Researcher: The target is a DUF6017 domain-containing protein from Eubacteriales, possibly just one domain: MDGEMEIKNYKKLIAENIKLDWLLEVANRNGKSEVAMVHEIYDVICDMVCYPRKQVVIKETTYPWATVKSQFLKLRYQHIGDILNRIVDAELGIKNMSAYLVSTLYSASLVGTIEAEASMHDDYLKYLRGNPYWERRF
The starting binder is an antibody Fv, numbered sequentially along each chain: VH: QVQLKESGPGLVAPSQSLSITCTVSGFSLTGYSDNWVRQPPGKGLEWLGMISFNGNTVYNSALKSRLSISKDNSKSQVFLKMNSLHTDDTARYYCARSEDFALHYWGQGTTLTVSS VL: DIQMTQSPASLSASVGETVTITCRASGNIDIFLAWYQQKQGKSPQLLVYYADDLEDGVPSRFSGSGSGTQYSLKINSLQPEDFGSYYCQHRYGLLATFGGGTKLEIK

Predicted complex (target, then binder):
Amino acid sequence: MDGEMEIKNYKKLIAENIKLDWLLEVANRNGKSEVAMVHEIYDVICDMVCYPRKQVVIKETTYPWATVKSQFLKLRYQHIGDILNRIVDAELGIKNMSAYLVSTLYSASLVGTIEAEASMHDDYLKYLRGNPYWERRF
Amino acid sequence: QVQLKESGPGLVAPSQSLSITCTVSGFSLTGYSDNWVRQPPGKGLEWLGMISFNGNTVYNSALKSRLSISKDNSKSQVFLKMNSLHTDDTARYYCARSEDFALHYWGQGTTLTVSS
Amino acid sequence: DIQMTQSPASLSASVGETVTITCRASGNIDIFLAWYQQKQGKSPQLLVYYADDLEDGVPSRFSGSGSGTQYSLKINSLQPEDFGSYYCQHRYGLLATFGGGTKLEIK
Repeated sequence: MDGEMEIKNYKKLIAENIKLDWLLEVANRNGKSEVAMVHEIYDVICDMVCYPRKQVVIKETTYPWATVKSQFLKLRYQHIGDILNRIVDAELGIKNMSAYLVSTLYSASLVGTIEAEASMHDDYLKYLRGNPYWERRF
Repeated sequence: QVQLKESGPGLVAPSQSLSITCTVSGFSLTGYSDNWVRQPPGKGLEWLGMISFNGNTVYNSALKSRLSISKDNSKSQVFLKMNSLHTDDTARYYCARSEDFALHYWGQGTTLTVSS
Repeated sequence: DIQMTQSPASLSASVGETVTITCRASGNIDIFLAWYQQKQGKSPQLLVYYADDLEDGVPSRFSGSGSGTQYSLKINSLQPEDFGSYYCQHRYGLLATFGGGTKLEIK
């Protein structure tokens, strides 16, 4: 019971951190394959955060699990949007999607979010002023 | 603080079109969508579709060919249009705002009767 | 499309009793399930979201539980104001779906 509540709280926190509802809304505009990718990304983040392991191998480097968990909890909307844009813009022959996503998410988490949050705030202010259409892909 | 109020024609003949307006006051600080839900007399709730804050729409797949949801942000209004009405479309129609994957705010609903 | 099967369709209980209503999803909806109460002649009201978070103002005698495909709403120590209809709903996919509803009547 307590372990299930902790997992649920992390899943809620992750959904809030990355603005999962916004990601799904924008992905829906772009196509059903992107909606499926948003769900897969969310599942990969949740798996890493919620289910303990000793260590995580990313490319050829071994990290303590706690380090990777901490970085995944820093992921925000713009990190996920940028990853989605790269996947769609390039024809990637990805053989192991889970391993690719873990690596890509970890790398993205090392980038600051201040500019991304400012851009989202500006878009919301435009909405309040009656200009609702955001033209960015993500 | 978000409040929603539906207004519609009340009575419409079969084969005609329905147009219902949802007027919204207040605003959301997080991602949201405005949803249409109907309830036939004595029956359960049926989700019809939604429009997100940025204009994306999703519709109930069984009704998709007859539905159109749009909005006018300058008037804080969301519109439901349904074509080719049938007596089975008699119901109370609600608009509701979704935040955090749930319908947190509901209008009072407006009744549509489809009858000759 | 994910379907929601809600049970029972109707339920009679006395004030003070504890009742449980269940919803089963045809596919994994994780934590993205909500419960609504609808009193006779009124609009639905949110009770629970994220499977087990109570909406502000909802009495603590209400509780949600479940994950994956099986979810429950439990009402402890029923009060006269609790009778009415109850609905679950998911929204993890593109489409939202309500359960068929449970009418709770007081004996």
Where does it sit?

Modeller: On a helical surface mixing charged residues, including K12, E16, E25 and R29, with nonpolar and aromatic ones, including L20, W22 and Y42. All structures and binding outcomes here are computed predictions, not measurements.

Researcher: Heavy-chain Y32 touches target Y127 and F53 touches W22; light-chain D30 pairs with target K11, and F32 rests on A15, L20 and Y42. Could you check whether heavy-chain Y32->I and F53->E with light-chain D30->Y and F32->Y make a stronger partner?

Modeller: No, a far weaker one is predicted, with no reliable pose. Losing aromatic packing and a salt bridge together may be responsible. The start remains our template, the best design so far.

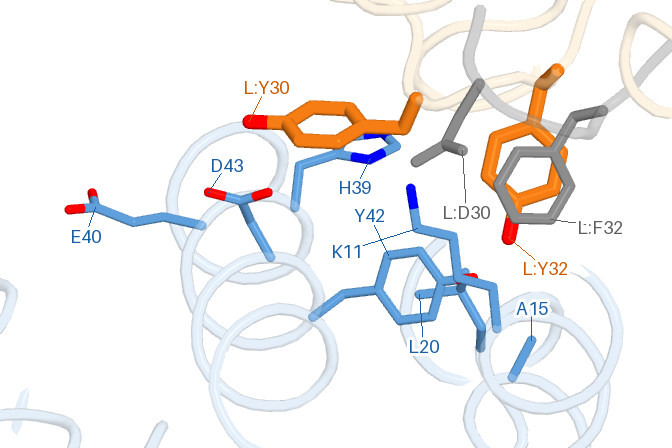
Light-chain D30->Y and F32->Y near target K11, L20 and Y42, with old side chains gray, new ones orange and target residues blue. Dashes in these pictures mark polar contacts in a single prediction; a bond that most other predictions lack is treated as absent in the text.

Researcher: Heavy-chain F53 touches target W22, N56 contacts the E25 backbone and R29, and D100 lies near negatively charged E16. How do F53->H, N56->S and D100->R change affinity?

Modeller: They are predicted to raise it, and all enter the template. In a shifted pose, H53 and S56 keep those contacts, S56 adds a hydrogen bond to target N28, and R100 lies against E16. Relieving charge repulsion plausibly contributes.

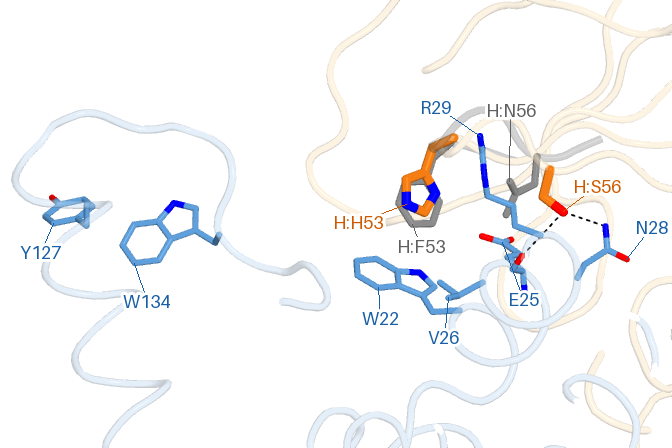
Heavy-chain N56->S and F53->H near target W22, E25, N28 and R29.

Researcher: Light-chain I31 touches target K8, K11 and K12, Y50 hydrogen-bonds to E16, and D53 pairs with K12. Is the I31->E, Y50->F, D53->G variant predicted to bind more strongly?

Modeller: No, much more weakly, and its placement is uncertain. The lost hydroxyl, salt bridge and packing along the lysines could each matter.

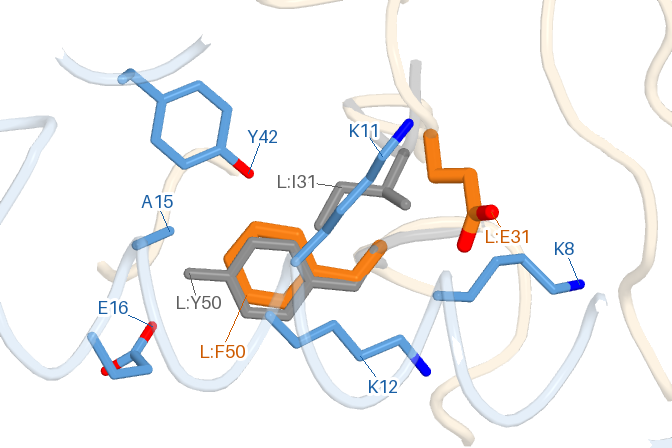
Light-chain Y50->F and I31->E, overlaid on the earlier pose, near target K8, K11, K12 and E16.

Researcher: Heavy-chain Y32 now lacks a steady contact, while N54 touches target R29. Are Y32->H and N54->S an improvement or a regression?

Modeller: Neither; predicted binding is on par, so the template stays. H32 only grazes target E25 and R136, and S54 grazes R29. Contacts gained elsewhere may offset those lost.

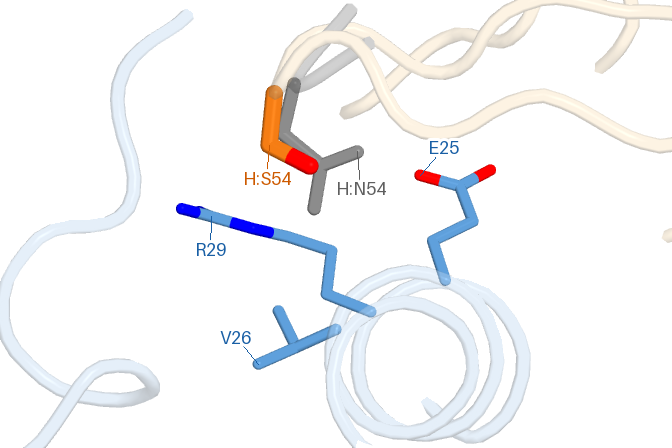
Heavy-chain N54->S near target E25, V26 and R29.

Researcher: Heavy-chain G31 and G55 brush target W22 and R29, respectively, and light-chain I31 lies against the lysines. Would heavy-chain G31->A and G55->R with light-chain I31->Q give a stronger partner?

Modeller: No, a much weaker one is expected, without a dependable pose. The loops may need glycine's flexibility, arginine may repel target R29, or glutamine may pack less well than isoleucine.

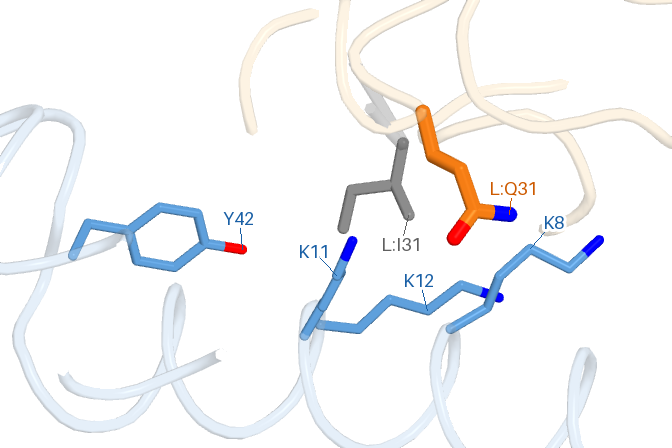
Light-chain I31->Q, overlaid on the earlier pose, near target K8, K11 and K12.

Researcher: Heavy-chain N54 makes a backbone hydrogen bond with target R29; light-chain I29 has no consistent contact. What do heavy-chain N54->D and light-chain I29->V do to affinity?

Modeller: Computed affinity rises, and both join the template. D54 forms a salt bridge with target R29, while V29 still makes no steady contact. Charge pairing is the likelier explanation, though the pose also shifts and neither mutation appears alone.

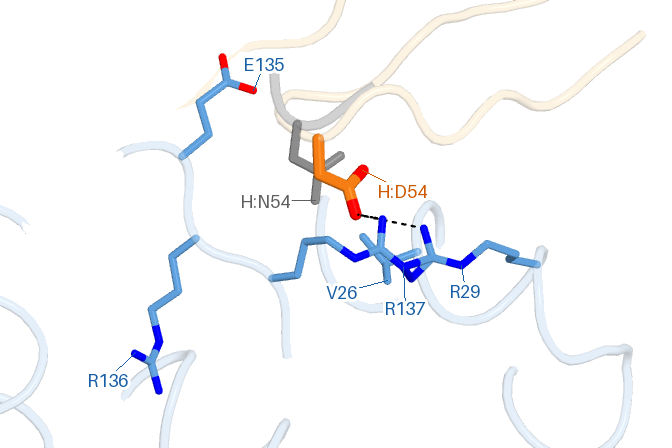
Heavy-chain N54->D near target V26 and R29, with the old binder overlaid on the new pose.

Researcher: Heavy-chain S33 hydrogen-bonds to target E25; light-chain D30 pairs with K11, and Y50 contacts K8, K12 and E16. Does heavy-chain S33->V with light-chain D30->E and Y50->P strengthen predicted binding?

Modeller: No, it appears far weaker, and no clear pose emerges. Proline removes a well-connected ring and may distort the loop, though the other mutations could also hurt.

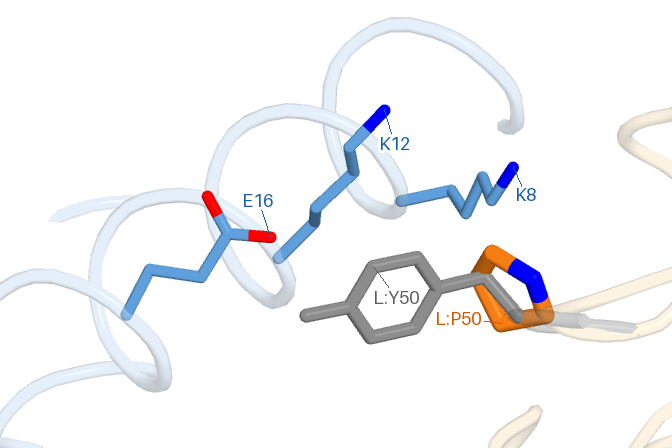
Light-chain Y50->P, overlaid on the earlier pose, near target K8, K12 and E16.

Researcher: Heavy-chain S52, D54 and V58 contact target E25, R29 and N28, respectively; light-chain D53 pairs with K8 and K12. Is a round of heavy-chain S52->R, D54->A and V58->A plus light-chain D53->Y an improvement or a regression?

Modeller: A large predicted regression, with no trustworthy placement. It removes acids that face the target's basic residues, and arginine may crowd position 52.

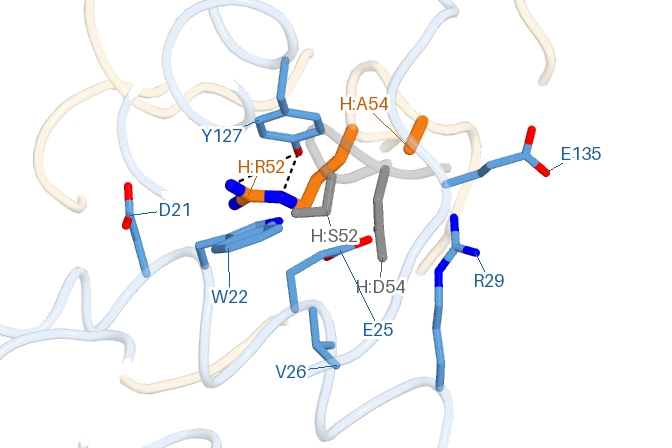
Heavy-chain D54->A and S52->R near target W22, E25 and R29.

Researcher: Heavy-chain T30 grazes target K19 and S33 bonds to E25; light-chain D30 meets K11, and F32 covers A15, L20 and Y42. Could you check whether heavy-chain T30->D and S33->K with light-chain D30->Q and F32->D give a stronger partner?

Modeller: No, the modelled partner is far weaker and its pose unresolved. Putting a charge against that hydrophobic patch is one plausible cost.

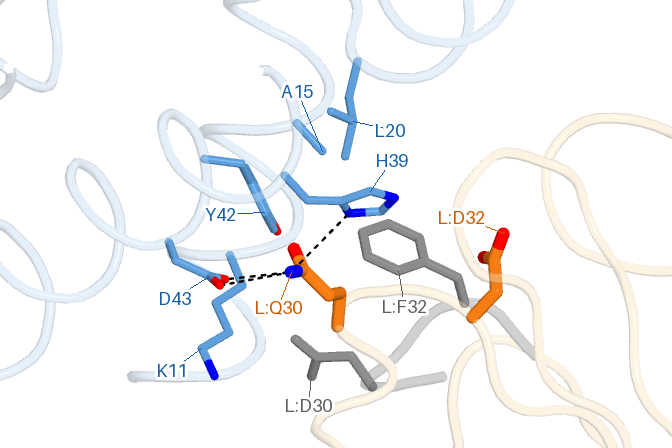
Light-chain D30->Q and F32->D near target K11, A15, L20 and Y42.

Researcher: Heavy-chain Y32 now makes a backbone hydrogen bond with target W22, and light-chain Y50 bonds to K8 and E16. How do heavy-chain Y32->F and light-chain Y50->W change affinity?

Modeller: They lower predicted affinity. The pose shifts, F32 has no steady contact, and W50 meets target K12 and A15 without the E16 hydrogen bond. An aromatic ring alone may not replace tyrosine here.

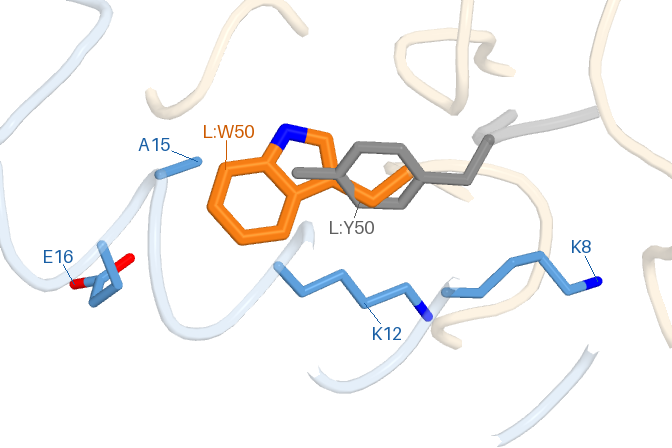
Light-chain Y50->W near target K8, K12, A15 and E16.

Researcher: Heavy-chain T30 brushes target K19, and R100 rests against E16. Is the T30->N, R100->M variant predicted to bind more strongly?

Modeller: No, more weakly. N30 has no stable contact, and M100 only skims target E16 and D21. A positive side chain probably suits those acids better.

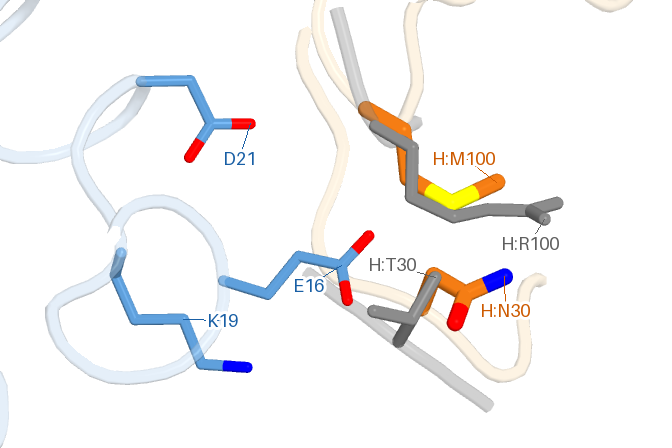
Heavy-chain R100->M and T30->N near target E16, K19 and D21.

Researcher: Heavy-chain H53 contacts target W22 and Y77; light-chain D30 pairs with K11, and Y92 touches L20, H39 and Y42. Is heavy-chain H53->M with light-chain D30->K and Y92->L an improvement or a regression?

Modeller: A large computed regression, without a credible pose. Lysine may repel target K11, and rings that both pack and hydrogen-bond are gone.

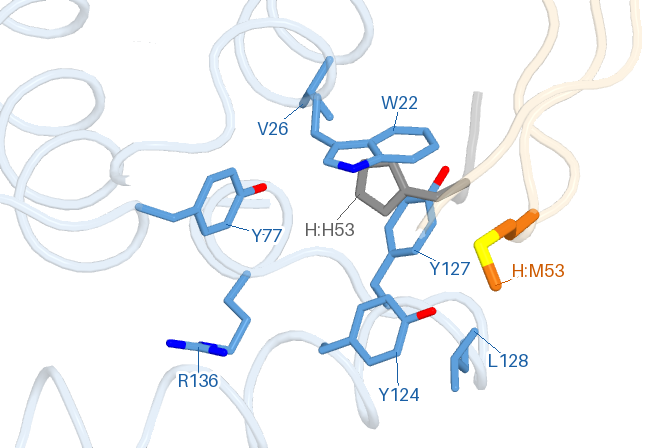
Heavy-chain H53->M near target W22, Y77 and Y124.

Researcher: Heavy-chain S52 bonds to target E25 and R100 touches E16; light-chain Y92 contacts L20, H39 and Y42, and L94 touches N28. Would heavy-chain S52->V and R100->F with light-chain Y92->I and L94->H make a stronger partner?

Modeller: No, a far weaker one is predicted. V52 touches target E25 without hydrogen-bonding, F100 hardly reaches E16 and D21, and I92 retains only packing against H39. These losses seem to outweigh the new hydrogen bonding from H94 to target N28.

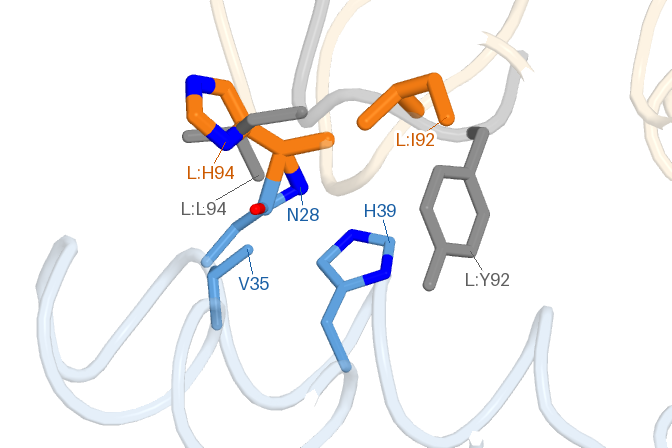
Light-chain L94->H and Y92->I near target N28, V35 and H39, with the old binder overlaid on the new pose.

Researcher: Heavy-chain S33 and S52 hydrogen-bond to target E25, light-chain R91 forms a salt bridge with it, and light-chain L95 has no steady contact. How do heavy-chain S33->A and S52->A with light-chain R91->N and L95->P change affinity?

Modeller: Predicted affinity rises, making this the template. A33 grazes target E25 and A52 sits against it, while N91 and P95 make no steady contact. The pose shifts: heavy-chain H53 now hydrogen-bonds to E25, and T30 reaches target L128. Small side chains may permit this rearrangement, but the contacts don't fully explain the gain.

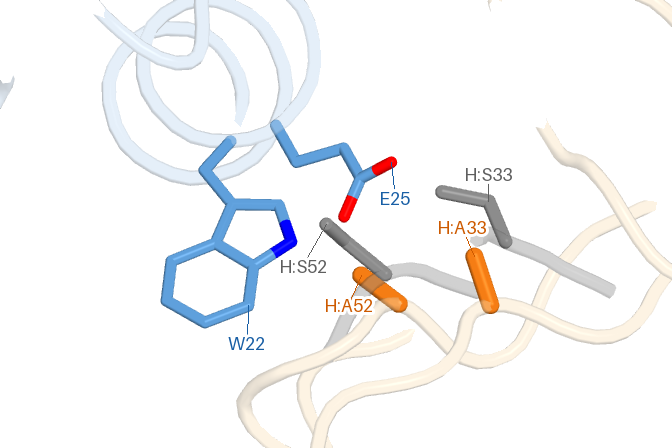
Heavy-chain S52->A and S33->A near target W22 and E25.

Researcher: Which design is best overall?

Modeller: That one, with a confidently modelled interface and far better predicted binding than the start: VH: QVQLKESGPGLVAPSQSLSITCTVSGFSLTGYADNWVRQPPGKGLEWLGMIAHDGSTVYNSALKSRLSISKDNSKSQVFLKMNSLHTDDTARYYCARSERFALHYWGQGTTLTVSS VL: DIQMTQSPASLSASVGETVTITCRASGNVDIFLAWYQQKQGKSPQLLVYYADDLEDGVPSRFSGSGSGTQYSLKINSLQPEDFGSYYCQHNYGLPATFGGGTKLEIK

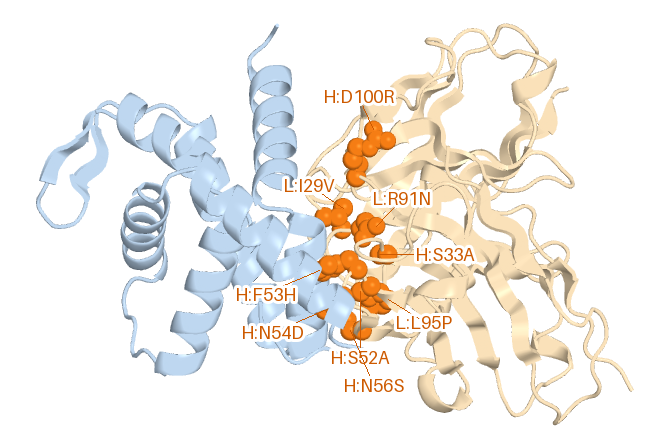
The final complex, with the target pale blue, the binder pale orange and side chains differing from the start as orange spheres.

Researcher: What does this target want from a binder?

Modeller: Mutations come in groups here, so individual preferences are inferences. The predictions favor complementary charges: aspartates at light-chain 30, 52 and 53 facing target K8, K11 and K12, heavy-chain D54 facing R29, and heavy-chain R100 beside E16.

They favor aromatic packing by light-chain F32 and Y92 and heavy-chain F101 across target A15, L20, H39 and Y42, with nonpolar light-chain I31 along the lysines. Rings that also hydrogen-bond suit two places: light-chain Y50 at target E16, and heavy-chain H53 at W22, E25 and Y124. Beside target E25, they favor small residues at heavy-chain 33 and 52.

They disfavor bulk or branching at those two positions, charge against the hydrophobic patch, replacing light-chain Y50 or Y92, and removing the acids that meet the target's lysines and R29.